User: How can a small helical binder grip a site that mixes greasy side chains, glycine-rich stretches with exposed backbone, and several acidic groups? The target is a lipocalin family protein from Alistipes sp.

Target sequence: MKKLFLILTIASLSFASCSKDEDKDPGNFDYDKELLYGTWRIVECMGITWPYQTTTATFRPDGTYHGQGYFGTGSGTYKLSGSRITCYVDGEKFMWYDVISLSGTTCNLVAYDDSGNIKITCIKQ

Starting minibinder: MRRRPPIDLSDLRERLENRRRRVERLERRRGDPPVRRLLRFARESYEEMRRFFEELEREARAQ

Model: It has to cover the nonpolar patches while offering partners to the polar groups it buries. The structures and outcomes here are all computed, with no assay behind them.

User: What happens when the binder takes D11→H, R40→Y and F52→Y?

Model: The design ranks better and becomes the parent sequence. Like phenylalanine, binder Y52 lies against target C45, W50 and P51, but it adds hydrogen bonds to the backbone of C45 and I48, plausibly through its hydroxyl. Y40 settles onto target T73, which arginine only grazed, while H11 makes little contact. No single mutation can claim the gain.

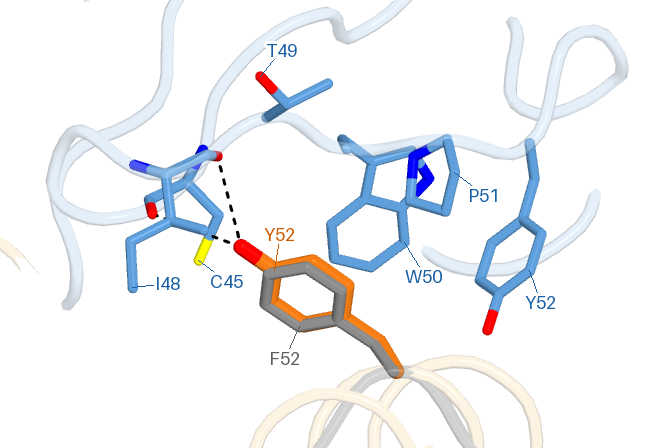
F52→Y beside target C45, I48, W50 and P51, with the old side chain gray, the new one orange and the target blue. Only one of the repeated predictions is pictured each time, with dashes for its possible hydrogen bonds; only those that persist from model to model count as bonds in the text.

User: What about R29→V, L38→V and Y52→I?

Model: This ranks far worse, so the parent stays. Isoleucine loses both hydrogen bonds to target C45 and I48. V29 cannot form arginine's salt bridge with target E92, and the shorter V38 no longer reaches target F94.

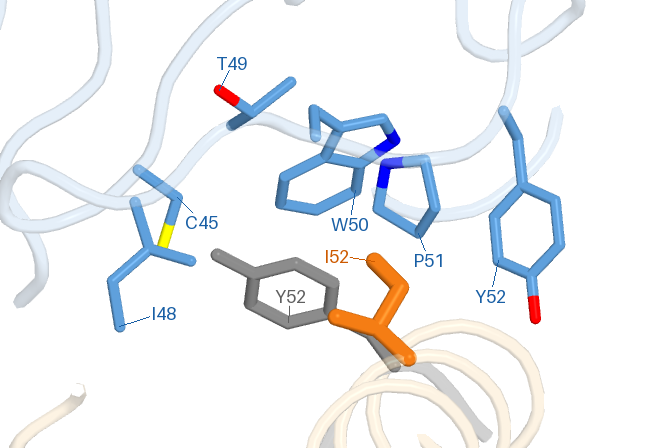
Y52→I beside target C45, I48, W50 and P51.

User: And I7→H, E48→P, R51→E and Y52→W?

Model: The calculation strongly disfavors them and yields no reliable placement, so the new contacts are unknown. Proline may disrupt the second helix, and it removes the glutamate that hydrogen-bonds to target T55 and Y70.

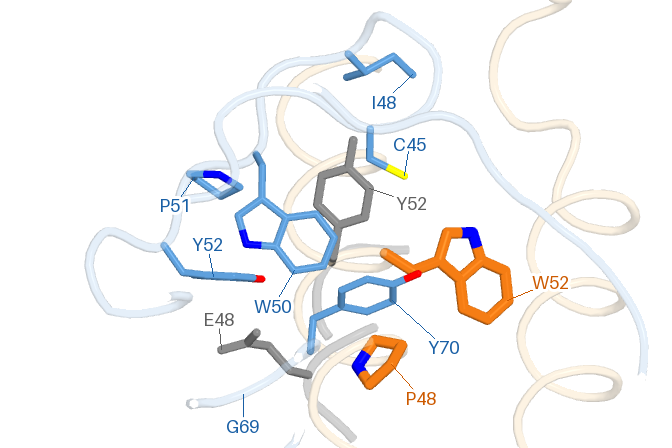
Y52→W and E48→P, overlaid on the parent's pose, near target W50, P51 and Y70.

User: How do P5→S, L12→N and R15→Q fare?

Model: They rank worse. Leucine rests on target M46, whereas polar N12 hardly reaches it. Q15 trades packing on target N117 for a hydrogen bond to its backbone, and position 5 stays out of steady contact. Lost packing may be the cost.

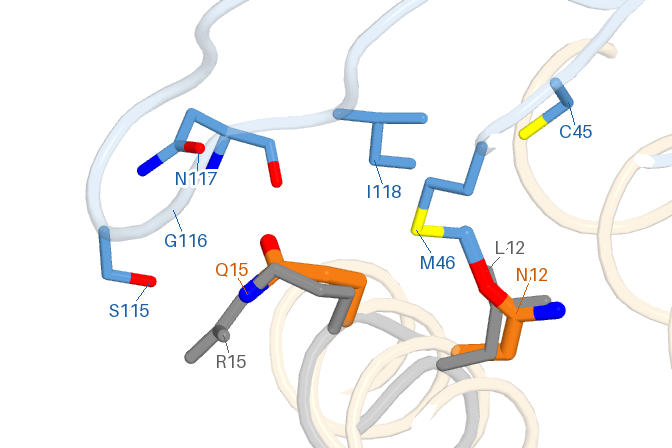
R15→Q and L12→N near target M46, G116, N117 and I118.

User: Suppose the mutations are F41→P, S45→I and E48→D.

Model: That design is strongly disfavored. Phenylalanine spans target G72 through S75, plus V89 and F94; proline keeps only G72 and F94 and may kink the helix. I45 adds nonpolar contacts but loses serine's hydrogen bond to the target Y70 backbone. D48 keeps its hydrogen bonds with less packing.

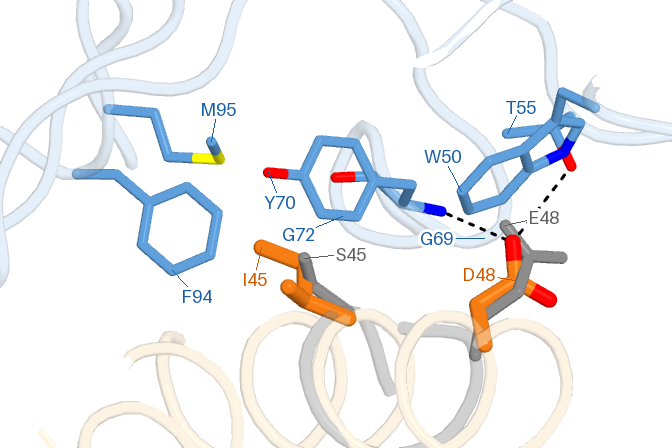
E48→D and S45→I near target W50, T55, Y70 and F94.

User: What do R19→I, A42→L, E44→R and Y52→Q do?

Model: The design ranks far worse, and the binder shifts on the target. Q52 loses the ring's contacts with target C45, I48, W50 and P51. I19 gives up a salt bridge to target D113, and R44 only brushes target T73, though L42 gains packing on target F94.

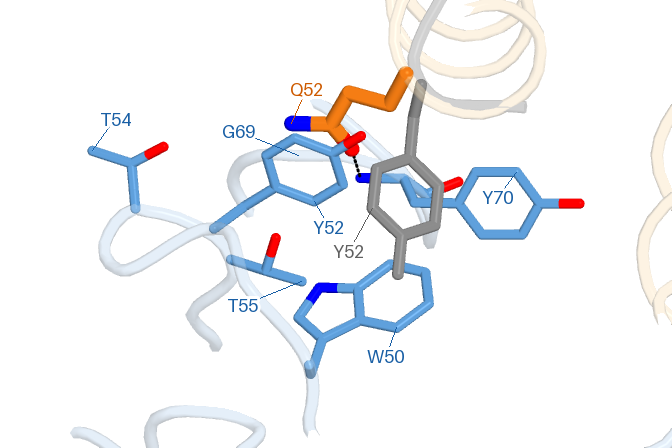
Y52→Q, with the parent overlaid on the new pose, near target W50, Y52 and Y70.

User: How about N18→A, E44→H, S45→R and Y52→L?

Model: These also rank far worse. R45 gains a salt bridge to target D113 but loses the hydrogen bond to the Y70 backbone. A18 contacts target S115, and H44 stays on target T73. Like isoleucine, L52 misses target C45 and I48, suggesting that this spot suits a longer, polar-tipped ring.

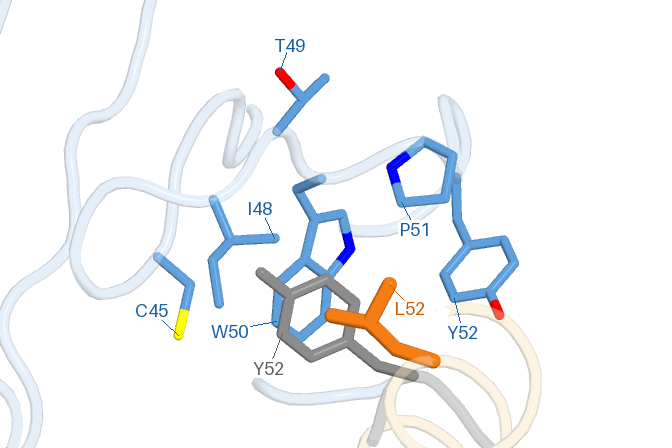
Y52→L beside target C45, I48, W50 and P51.

User: What comes of L38→V, E44→D and E48→S?

Model: They are heavily disfavored, and the prediction cannot place the binder with confidence. All three shorten side chains that touch the target in the parent, so lost reach is a possible cause, but there are no dependable contacts to check.

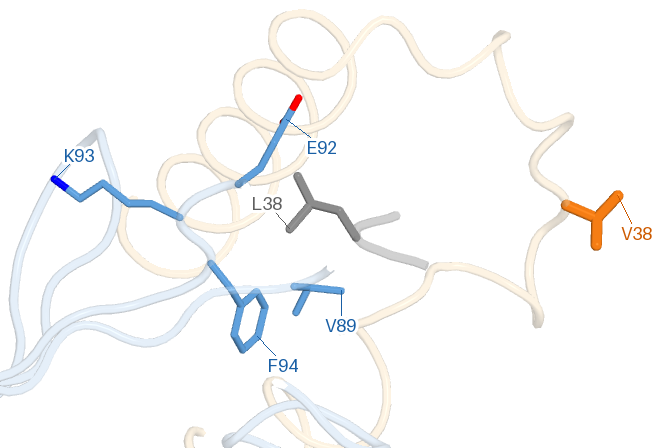
L38→V, overlaid on the parent's pose, near target V89, E92 and F94.

User: And P5→I, F41→M, E44→S and R51→A?

Model: The calculation favors this design, which becomes the parent sequence with all four mutations. Flexible M41 covers the same target residues as phenylalanine. S44 adds a hydrogen bond to the target T73 backbone, and A51 exchanges packing on target Y52 for a backbone hydrogen bond. I5 just skims target I48. Elsewhere, binder S45 gains a backbone hydrogen bond with target G69, so smaller side chains may let the helix sit closer.

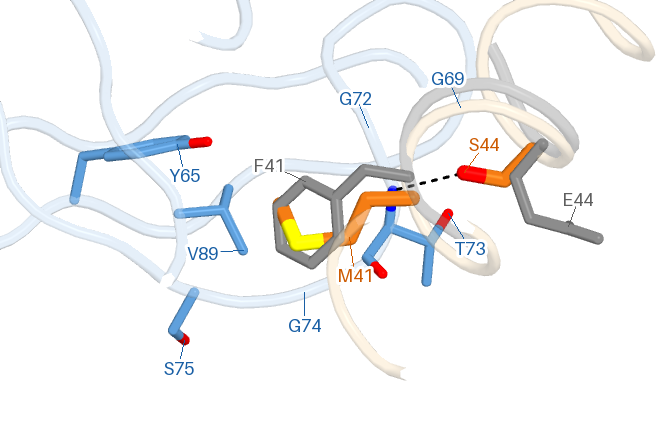
F41→M and E44→S near target G72, T73, G74, S75 and V89.

User: What about R4→L, R15→K and E55→Y?

Model: They rank worse than the new parent. Arginine's broad charged tip can serve several partners, and R15 forms a salt bridge with target D113 and a hydrogen bond with S115. Lysine keeps the charge but loses both. Y55 gains contact with target P51, while position 4 remains peripheral.

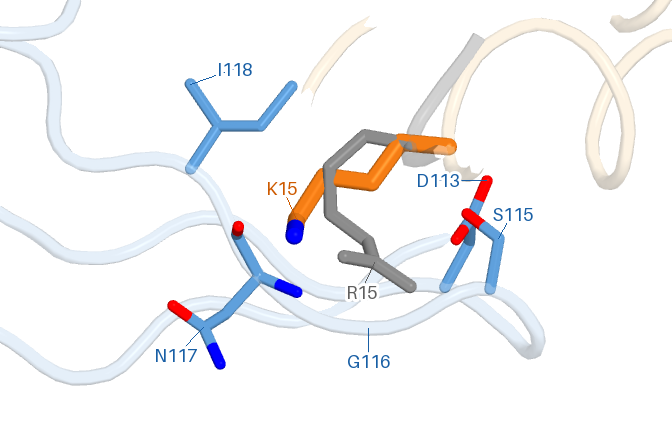
R15→K near target D113, S115, N117 and I118.

User: How do R25→Y, A42→K, S44→D and A51→L compare?

Model: They rank far worse. D44 still hydrogen-bonds to target T73, but no longer to its backbone, and binder R15 loses target D113. K42 gains contacts with target F94, L51 keeps its backbone bond, and Y25 makes no steady contact. These changes do not clearly explain so large a drop.

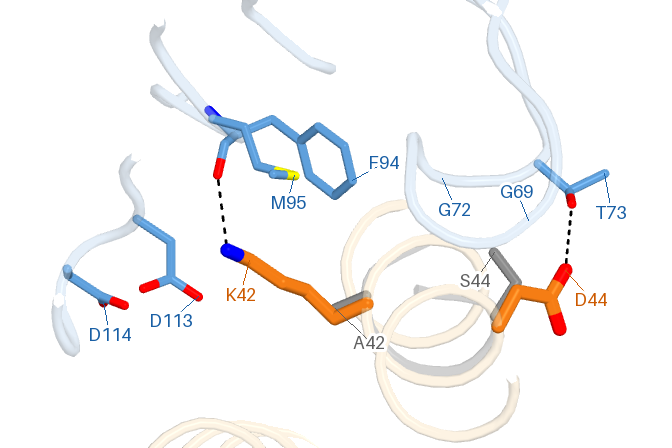
S44→D and A42→K near target T73, F94 and D113.

User: What happens with E48→D, M49→L and Y52→F?

Model: The design is disfavored. F52 keeps the ring packing but, lacking a hydroxyl, loses the hydrogen bonds to target C45 and I48. The shorter D48 keeps its hydrogen bonds yet stops packing on target Y52 and T55. L49 adds contact with target I118, apparently too little to compensate.

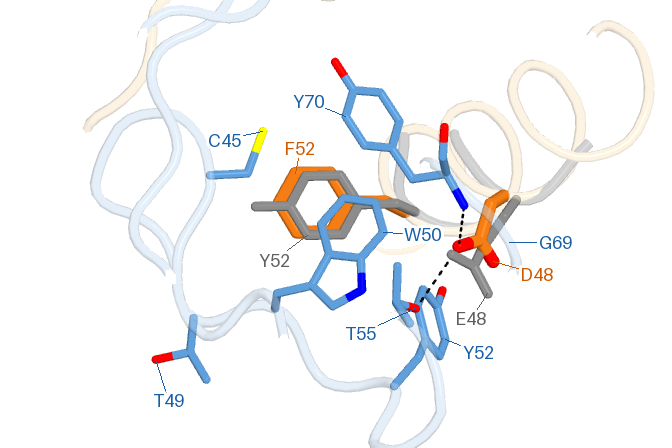
Y52→F and E48→D near target C45, W50, Y52 and T55.

User: And I5→T, R19→Q, L26→Y and R29→K?

Model: This ranks worse. The clearest loss is the salt bridge to target E92, which K29 fails to keep despite its charge. Positions 5, 19 and 26 have little or no target contact before or after.

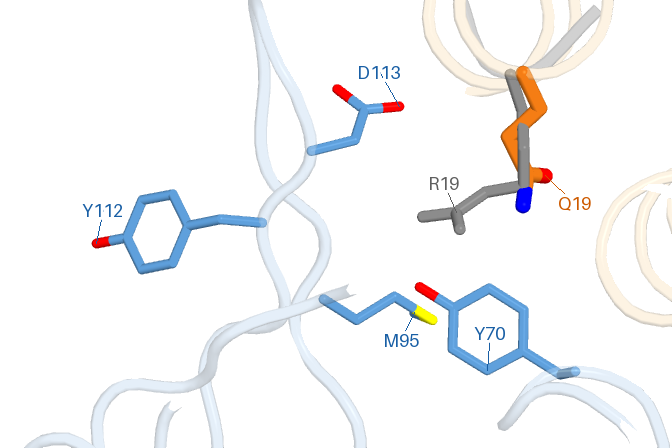
R19→Q near target Y70, M95, Y112 and D113.

User: What do R15→H, N18→S, Y52→F and L56→W bring?

Model: A worse ranking. H15 and S18 both hydrogen-bond to target D113, but the salt bridge and their positions' bonds to target S115 disappear. F52 again lacks tyrosine's two hydrogen bonds, and W56 rests on target I48 as leucine does.

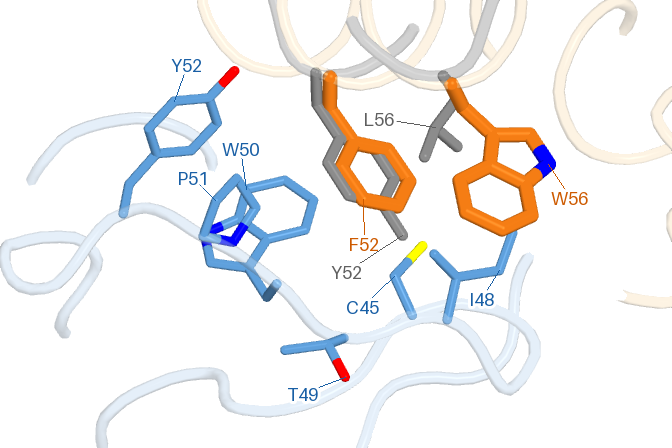
Y52→F and L56→W near target C45, I48, W50 and P51.

User: How about R3→K, R19→K, R22→V and L56→F?

Model: The calculation disfavors them. K19 forms a salt bridge with target D113 while binder R15 loses its own, so the two may compete. V22 touches target D114 but loses arginine's packing and hydrogen bond at target F94. K3 makes no steady contact, and F56 stays on target I48.

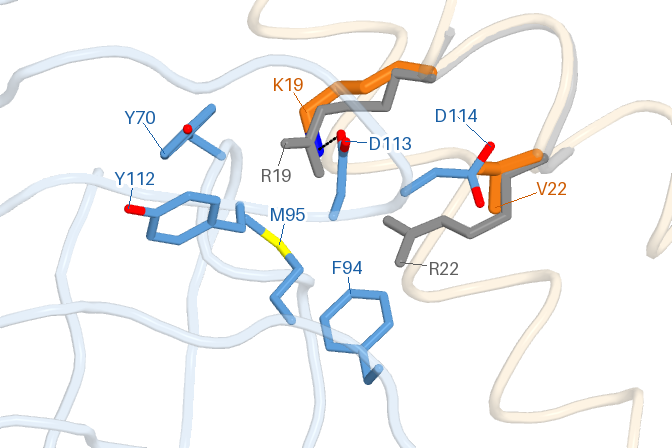
R19→K and R22→V near target Y70, F94, D113 and D114.

User: What about H11→Y, R15→K and M41→R?

Model: They rank worse. Y11 preserves histidine's contacts, but K15 again loses target D113 and S115. R41 hydrogen-bonds to the target S75 backbone yet loses T73 and puts a charge beside nonpolar V89 and F94, which is probably unfavorable.

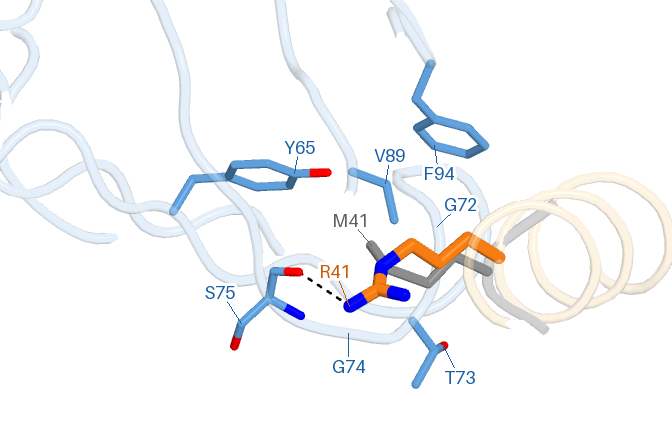
M41→R near target T73, S75, V89 and F94.

User: And L12→A, S45→A and L56→F?

Model: This design ranks far worse. A12 touches target M46, and F56 still meets target I48. Without a hydroxyl, A45 loses the hydrogen bond to the target Y70 backbone, possibly leaving a polar group unpaired. Isoleucine and arginine here also lose that bond in strongly disfavored designs, though always alongside other mutations.

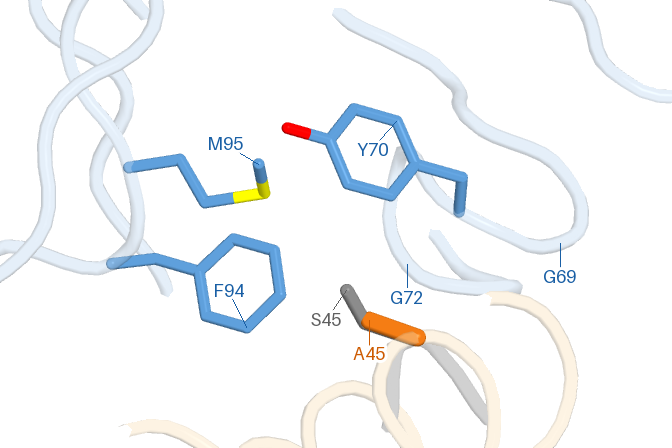
S45→A near target G69, Y70 and G72.

User: Which design ranks best overall?

Model: The one carrying P5→I, D11→H, R40→Y, F41→M, E44→S, R51→A and F52→Y. It ranks better than the start and has a confidently predicted interface.

Its sequence is: MRRRIPIDLSHLRERLENRRRRVERLERRRGDPPVRRLLYMARSSYEEMRAYFEELEREARAQ

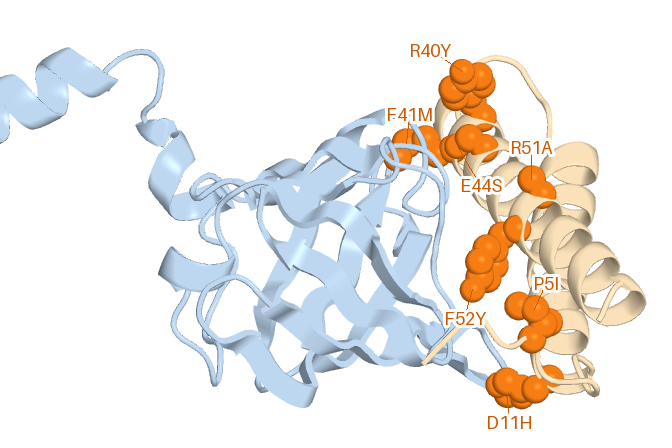
The final complex, with the target pale blue, the binder pale orange and side chains that differ from the start as orange spheres.

User: So what does this target want from a binder?

Model: The predictions favor a second helix that pairs packing with hydrogen bonds to the target's backbone. That means tyrosine at binder position 52 for target C45 and I48, glutamate at 48 for target T55 and Y70, and small serines at 44 and 45 for target T73 and Y70. Leucine at 38 and methionine at 41 cover the nonpolar patch at target V89 and F94.

Around this core, they favor arginines at binder 15, 29 and 37, facing target D113, E92 and D90, and at 22 against target F94. They disfavor designs with proline in the second helix, shorter side chains at 38 or 48, charge at 41, lysine at 15 or 29, or no hydroxyl at 45 or 52. Since mutations always come in groups, each preference is an inference.